The surface this binder covers is rich in arginine. At one side is a helix bearing Ala123, Cys124, Asn127, Arg128 and Ala131. Nearby runs a stretch with Arg108, Arg110, Pro112, Asn113 and Arg116, and beyond it lies a largely looped segment from Ala176 to His187. The surface belongs to Cas6/Csy4, a type I-F CRISPR-associated endoribonuclease from an unclassified Thioalkalivibrio.

The target sequence: MQPSHYISVHLRPVAGTSIWDLASAVVRQVHGHLQDAPGSVALALPGMKEGSPPHPGRVFQVFSDESLDLGAVMGRINGLRSMSDMLHVDRSIHAVPEGIEEWAAFTRFRVPNRGRRARDTDACFANRSRARAEAVAEAEQLPTIPWRTARDKGGSFGLSIRRMPAEPGVPLEQGALNGYGLSSAAHPFWLPVLRQGGEK

We began with a three-helix minibinder of 78 residues: MRSAYARMLDIIDYLIEQELGFDGKEYDEAEDYVEERADKWFDYMEKKGLSKMSKKEADEAMEKELKKYLEEWLEENR

Folding the sequences together gives this model.
């Protein structure tokens, strides 16, 4: 999939509905589409902020090379009647402009499992404990979109997202998209960084 | 800058996601199995000169070995 075209989704919460609820709704519609068309669209959070507190941003972007896939995602989001005043999809599909200088990946971040119980002298445990502590600290700085499993099949979890800028001058090798339209830090899927035009 | 060990953990999550998708008990079980074996292999490889390899060479070696552990787990749990 080449990220040649995109749509923007604007998140405008009102009293009683959080930005996080809107973010979760958008990701669920992307995920729903990807159940039927794996790898067909990619998700970007161009306005996300890391830090304290993290924020998912008020604009999401969905990228594809197929207008039918983008149109289907638009239809899914527009079909959320309870959120119609809070989720605004651009009316048309936009082409990615020529000459993109900046690229970024949006990757799912997981805190590693605690692992095997410690043996007092096990160096492997020390490495894992340190890596886990670093990952916990990192995850606290990332936007974490709430995600609920079926009530009787497990608990809820968070979809933590990291924005990874591409290194200048390094050739870009595209990785795989997952079921949320995100990628892995091991094999990132690179998306164009677009300036937000039209805002005055 | 991410350490080789942190990149190894990223690769483990990538490989498991490719086979099992996101979430659930099977993801956590596969992750525990692979990480336990990966820790021992990583300690061995550091002594054998993992730090002397380029980032690309090291990551390829890690991915190859980690894939073996995941395939073992999948064979035992099909």
């Amino acid at each position: 999939m080449q990220p040649s075209h995109y749509i923007s989704v604007h998140l405008r919460p009102v009293a009683g509905t959080s930005i996080w609820d809107l973010a979760s709704a958008v990701v669920r519609q992307v995920h729903g589409h990807l159940q039927d068309a794996p790898g067909s669209v990619a998700l970007a959070l161009p306005g996300m902020k890391e830090g304290s507190p993290p924020h998912p941003g008020r604009v999401f972007q969905v990228f594809s090379d197929e207008s039918l896939d983008l149109g289907a995602v638009m239809g899914r989001i527009n079909g959320l009647r309870s959120m119609s005043d809070m989720l605004h999809v651009d009316r048309s599909i936009h082409a990615v402009p020529e000459g993109i200088e900046e690229w970024a990946a949006f990757t799912r971040f997981r805190v590693p499992n605690r692992g095997r119980r410690a043996r007092d002298t096990d160096a492997c445990f020390a490495n894992r404990s340190r890596a886990r502590a670093e990952a916990v600290a990192e995850a606290e700085q990332l936007p974490t979109i709430p995600w609920r499993t079926a009530r009787d099949k497990g608990g809820s979890f968070g979809l933590s997202i990291r924005r990874m800028p591409a290194e200048p001058g390094v050739p870009l090798e595209q990785g795989a998209l997952n079921g949320y339209g995100l990628s892995s830090a091991a094999h990132p899927f690179w998306l164009p960084v677009l300036r937000q035009g039209g805002e005055k | 800058m991410r350490s080789a060990y942190a990149r190894m953990l990223d690769i483990i999550d990538y490989l498991i996601e490719q086979e099992l998708g996101f979430d659930g008990k099977e993801y956590d079980e596969a992750e525990d199995y692979v990480e336990e074996r990966a820790d021992k292999w990583f300690d061995y490889m550091e002594k054998k000169g993992l730090s002397k390899m380029s980032k690309k060479e090291a990551d390829e070696a890690m991915e190859k070995e980690l894939k073996k552990y995941l395939e073992e787990w999948l064979e035992e749990n099909r």

Every structure and every verdict on binding that follows was computed, and none was measured. Each step was made on the best design so far and compared with it.

## Step 1: Y5F and E31S

Tyr5, in the binder's first helix, rested against the target's Asn127, Arg128 and Ala131. Glu31, in the second helix, hydrogen-bonded to the target's Asn113.

The calculation favored the pair, and both changes were carried forward. Phe5 kept the same neighbors, while Ser31 only grazed the target's Arg117. The target's Arg110 also switched salt-bridge partners, from the binder's Asp28 to Glu17. The ring seemed sufficient at position 5, but neither change could be credited alone.

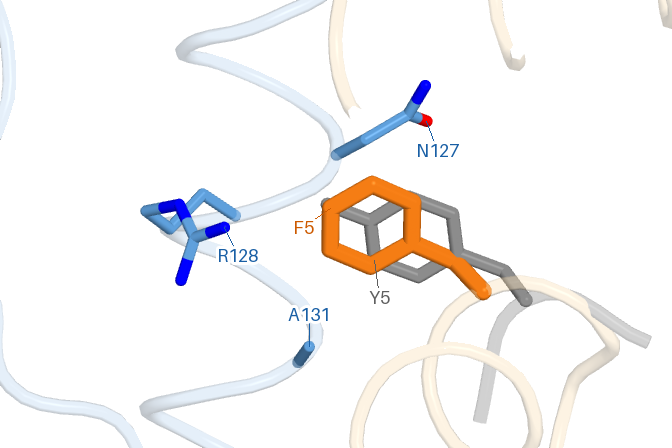
Y5F beside the target's Asn127, Arg128 and Ala131, with the old side chain in gray, the new one in orange and target residues in blue. Here and below, any dashes link polar atoms that lie close in one sampled model; the text follows the consensus of the predictions, so the two can differ.

## Step 2: D43V

Asp43, in the binder's second helix, lay against the target's Ala123 and Cys124, with hydrogen bonds to Asn127 and the backbone of Cys124.

Predicted affinity increased, and we kept the valine. It gave up those hydrogen bonds and simply leaned on Ala123. A carboxylate is costly to pull out of water, so a small nonpolar side chain probably suited this nonpolar patch better.

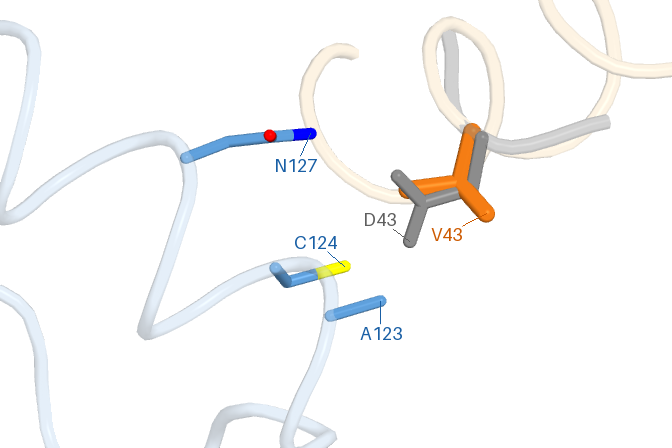
D43V with the target's Ala123, Cys124 and Asn127.

## Step 3: F5Y and A58S

Here the hydroxyl returned to the binder's Phe5, which sat on the target's Asn127, Arg128 and Ala131. Ala58, in the third helix, had no lasting contact with the target.

Predicted binding was essentially unchanged, and neither change was kept. Tyr5 added a hydrogen bond to Arg128, the binder's Glu35 lost its bond to the target's Asn113, and Ser58 stayed clear of the interface. Either ring appeared acceptable at position 5.

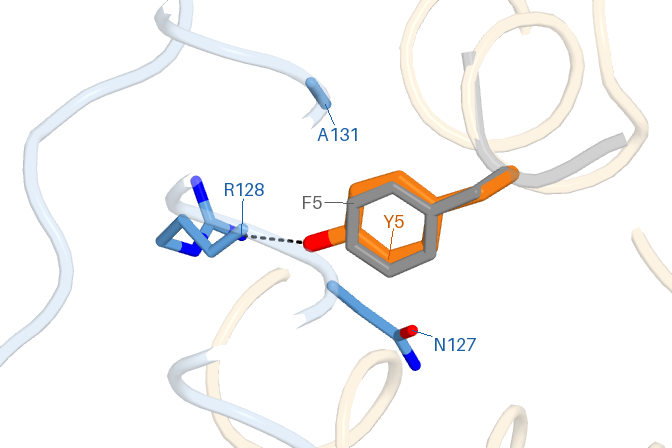
F5Y with the target's Asn127, Arg128 and Ala131.

## Step 4: Y14N

Tyr14, in the binder's first helix, lay across the target's Ser184 and His187.

The result was a large predicted loss. Asn14 hydrogen-bonded to Ser184 but no longer reached His187. The binder's Glu63 also lost its bond to His187, and Arg2 its salt bridge to the target's Glu138. A small polar contact apparently could not replace a broad ring in seating the binder on this loop.

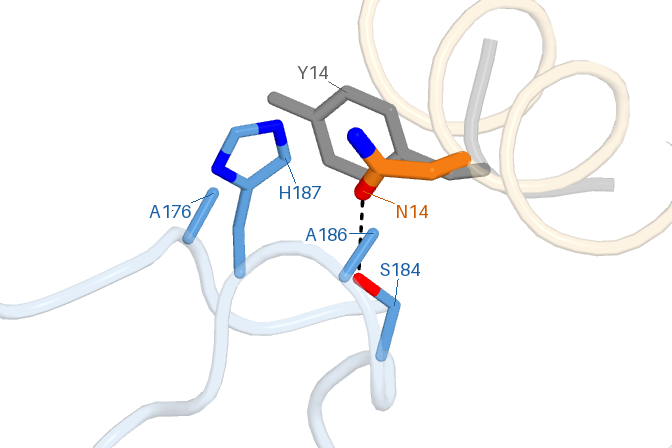
Y14N with the target's Ala176, Ser184, Ala186 and His187.

## Step 5: F5Y and F22L

Phe5 still lay on the target helix around Arg128. Phe22, in the loop after the binder's first helix, touched the target's His31, Gly179 and Tyr180.

This pair was strongly disfavored by the calculation. Tyr5 held its place, but Leu22 had no steady partner, and the binder's Asp23 lost its salt bridges to the target's Arg108 and Arg110. Since tyrosine had been tolerated in step 3, suspicion fell on the loop change in this setting, though it was not tested alone.

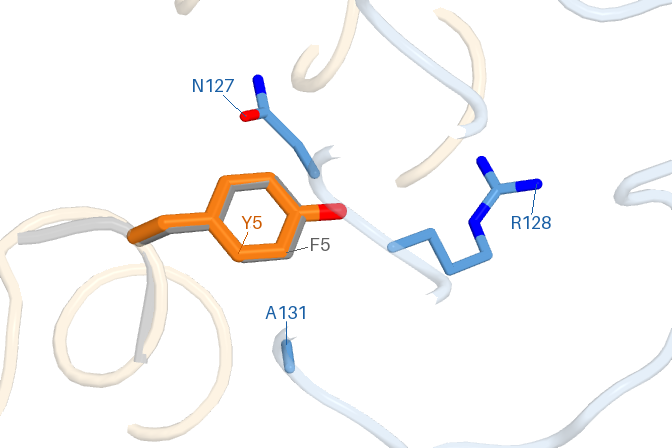
F5Y, one change of this pair, with the target's Asn127, Arg128 and Ala131.

## Step 6: E17V and E35D

Glu17, in the binder's first helix, formed salt bridges with the target's Arg108 and Arg110 and a hydrogen bond with Asn178. Glu35, in the second helix, paired with the target's Arg128 and hydrogen-bonded to Asn113.

Together the changes were predicted to impair binding. Asp35 kept the bridge to Arg128 but lost Asn113, while Val17 merely brushed Rg110's position, making little contact. Removing an acid from between arginines was the likelier cause, although the shorter side chain at 35 may have contributed.

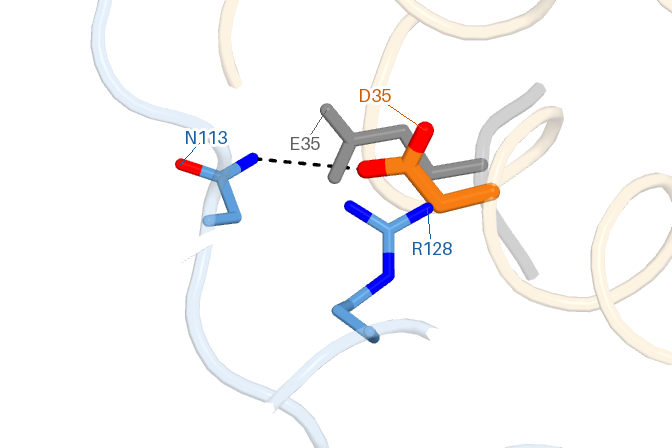
E35D with the target's Asn113 and Arg128.

## Step 7: Q18N and K64E

Gln18, in the binder's first helix, only skimmed the target's Ala176 and Leu177. Lys64, in the third helix, made no steady contact.

The calculation showed no clear preference, so the best design so far stood. Asn18 just grazed Ala176, and Glu64 remained off the target. With so little contact before or after, there was presumably little to gain or lose.

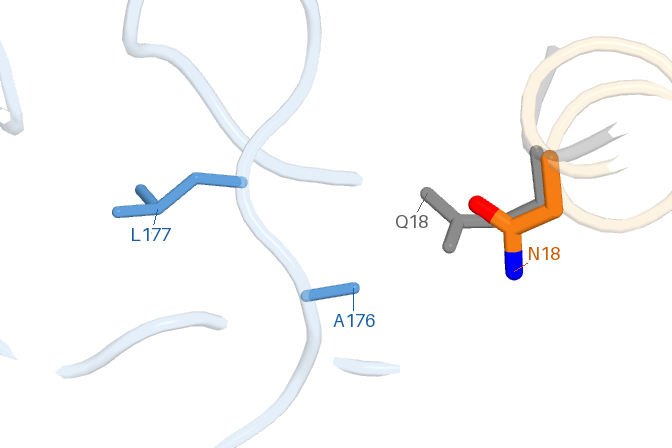
Q18N with the target's Ala176 and Leu177.

## Step 8: Q18N and F22L

Two earlier changes now met in one binder. Gln18 had been at the fringe of the target's Ala176 and Leu177, and Phe22 against His31, Gly179 and Tyr180.

This brought a predicted gain, and both were carried forward. Asn18 nestled against Ala176, Leu177 and Asn178, and both it and the binder's Tyr14 hydrogen-bonded to the backbone of Ala176. As in step 5, Leu22 was out of contact and Asp23 lost its salt bridges. Perhaps releasing the binder's loop let the first helix settle closer, where the short amide could take advantage. Neither change had helped with its earlier partner, so the benefit seemed to need the combination.

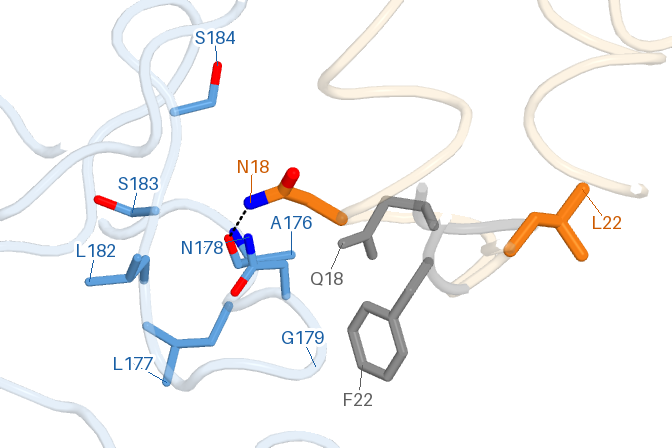
Q18N and F22L with the target's Ala176 to Gly179 and Leu182 to Ser184.

## Step 9: E35N

The binder's Glu35 still bonded to the target's Asn113 and formed a salt bridge with Arg128.

Predicted affinity held about level, and the change was set aside. Asn35 stayed against Arg128 through a hydrogen bond. A neutral polar partner seemed adequate, perhaps because the binder's Asp39 also offered that arginine a negative charge.

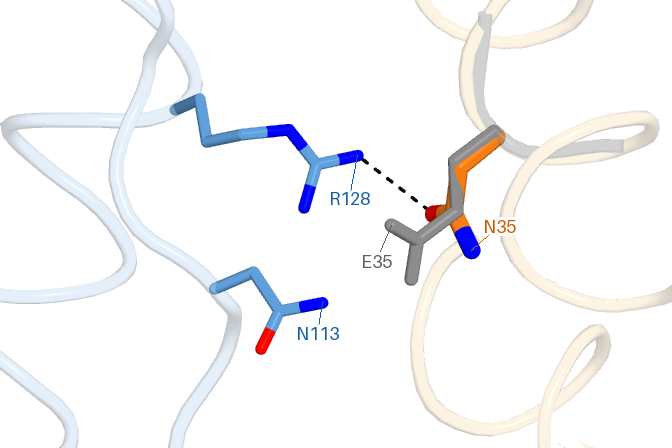
E35N with the target's Asn113 and Arg128.

## Step 10: D39Y

Asp39, in the binder's second helix, touched the target's Cys124 and paired with Arg128, while sitting near the like charge of Asp120.

Predicted affinity decreased sharply. Tyr39 lay on Cys124 and Arg128, but the salt bridge was gone. The binder's Phe5 also lost touch with Arg128, and Tyr14 with the target's Ala176. Lost charge and added bulk may both have unsettled the fit, outweighing any relief from repulsion.

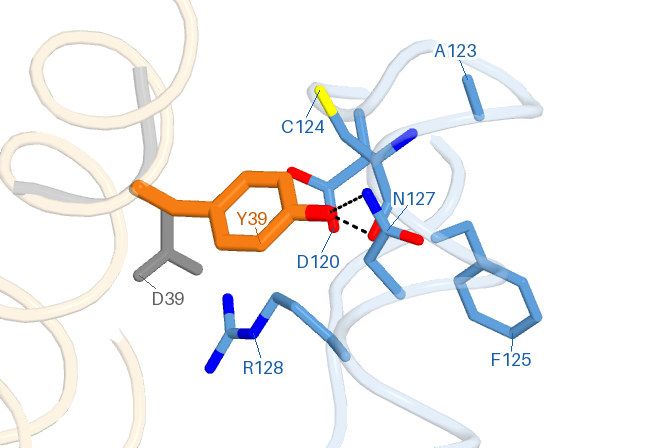
D39Y with the target's Asp120, Ala123, Cys124, Phe125, Asn127 and Arg128.

## Step 11: R2N and F42H

Arg2, at the binder's N-terminal end, formed a salt bridge with the target's Glu138, close to the like-charged Arg162. Phe42, in the second helix, made only glancing contact with the target's Asn127.

A large predicted loss followed. Neither new residue touched the target steadily, and the binder's Tyr14 lost its bond to the Ala176 backbone. The missing salt bridge could have mattered, or Phe42 could have been supporting the binder's own fold; this step could not separate them.

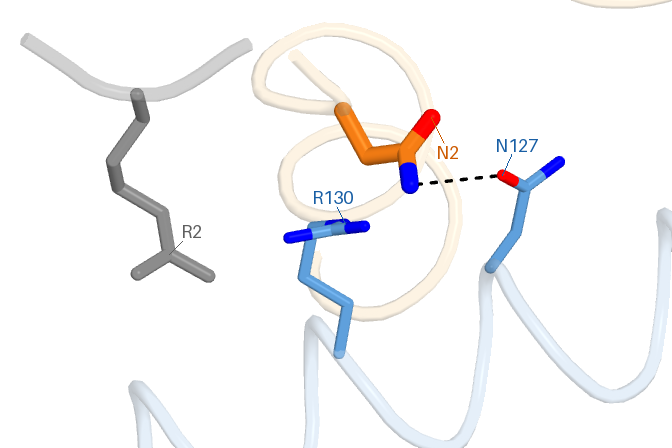
R2N, with the old binder laid onto the new pose, and the target's Asn127 and Arg130.

## Step 12: L9Q and D32F

Leu9, in the binder's first helix, rested on the target's Pro112. Asp32, in the second, formed salt bridges with the target's Arg116 and Arg119.

The pair left predicted binding about where it was, and was not kept. Gln9 stayed on Pro112 and added a hydrogen bond to Arg128, while Phe32 lay against Arg116. The new contacts may have offset the lost bridges, or those bridges may have been worth little.

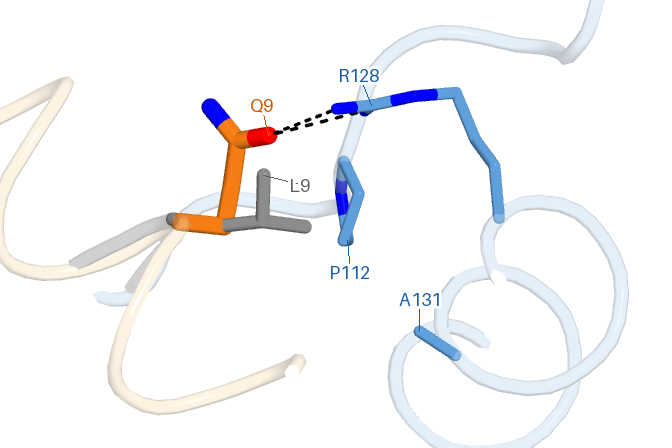
L9Q with the target's Pro112, Arg128 and Ala131.

## Step 13: R2A

This time the binder's Arg2, paired with the target's Glu138 and near Arg162, was changed alone.

The calculation was largely indifferent, and arginine stayed. Ala2 made no steady contact, so the salt bridge looked dispensable, perhaps because attraction and repulsion had roughly cancelled. That pointed toward F42H as the trouble in step 11, though an effect peculiar to Asn2 remained possible.

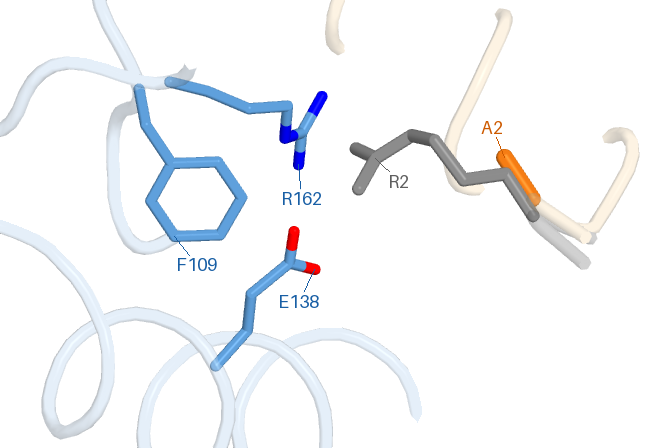
R2A with the target's Phe109, Glu138 and Arg162.

## Step 14: F5Y and L20G

The binder's Phe5 lay on the target's Asn127, Arg128 and Ala131. Leu20, late in the first helix, had no regular contact with the target.

These changes were predicted to impair binding severely. Tyr5 kept its neighbors and Gly20 touched nothing on the target, yet the binder's Tyr14 came away from Ala176 and Glu17 no longer lay against Asn178. Glycine tends to destabilize helices and leaves a gap where leucine packed, so it plausibly loosened the helix carrying those residues.

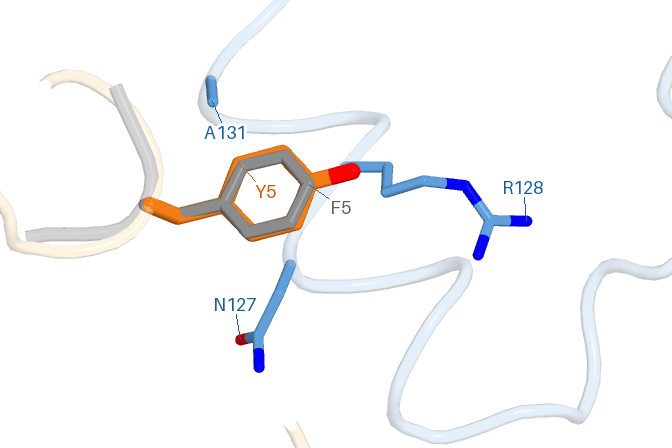
F5Y, made alongside L20G, with the target's Asn127, Arg128 and Ala131.

## Step 15: F5Y and D23E

Phe5 occupied its usual place on the target helix. Asp23, in the binder's loop, had lacked a steady target partner since step 8.

There was neither a clear predicted gain nor a loss, and the changes were dropped. Tyr5 packed as before, and Glu23 reached the target's His31 with a hydrogen bond. The binder's Glu35 and Asp39 picked up the target's Arg117, while Asp32 let go of Arg116 and Arg119. These flexible arginines seemed able to trade partners at little cost.

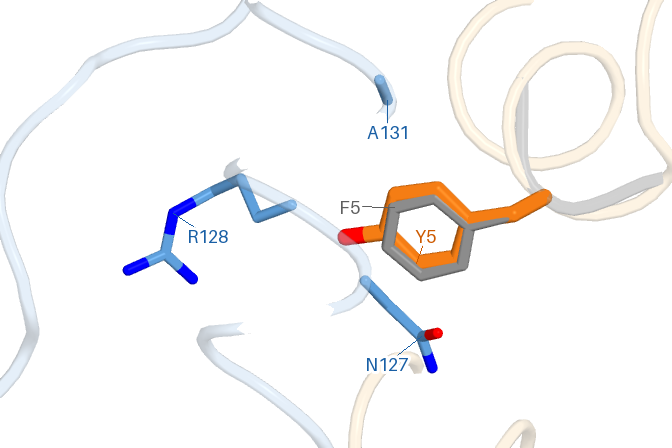
F5Y, made alongside D23E, with the target's Asn127, Arg128 and Ala131.

## What the predictions favor

The best design overall came from step 8 and carried Y5F, Q18N, F22L, E31S and D43V. It was strongly favored over the start, with a confidently modelled interface.

Its sequence: MRSAFARMLDIIDYLIENELGLDGKEYDEASDYVEERADKWFVYMEKKGLSKMSKKEADEAMEKELKKYLEEWLEENR

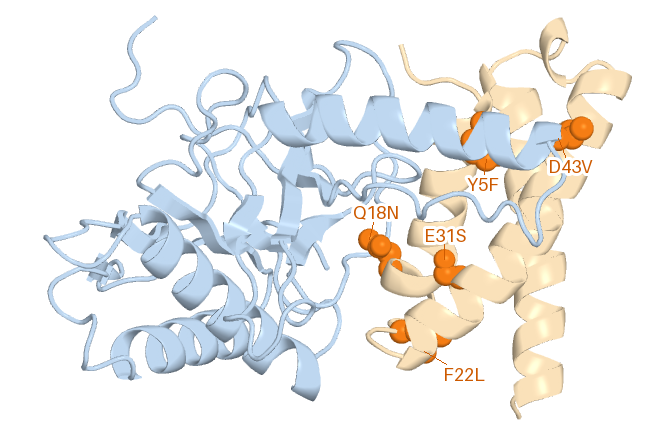
The final complex, with the target in pale blue, the binder in pale orange and side chains that differ from the start as orange spheres.

On the binder's first helix, the predictions favored a ring at 5 against the target helix, tyrosine at 14 on the loop around Ser184 and His187, and probably an acid at 17 for Arg108 and Arg110. Asparagine at 18 suited the Ala176 backbone when accompanied by leucine at 22. On the second helix, they favored aspartate at 39 for Arg128 and a small nonpolar residue at 43 for Ala123 and Cys124. Binder positions 2 and 35, and apparently 9 and 32, were more forgiving.

They argued against shrinking Tyr14, putting a bulky ring at 39 and, less directly, disturbing Leu20 or Phe42, which may support the binder's shape. On this arginine-rich surface, they favored close packing and a few well-placed acids over simply adding hydrogen bonds and salt bridges.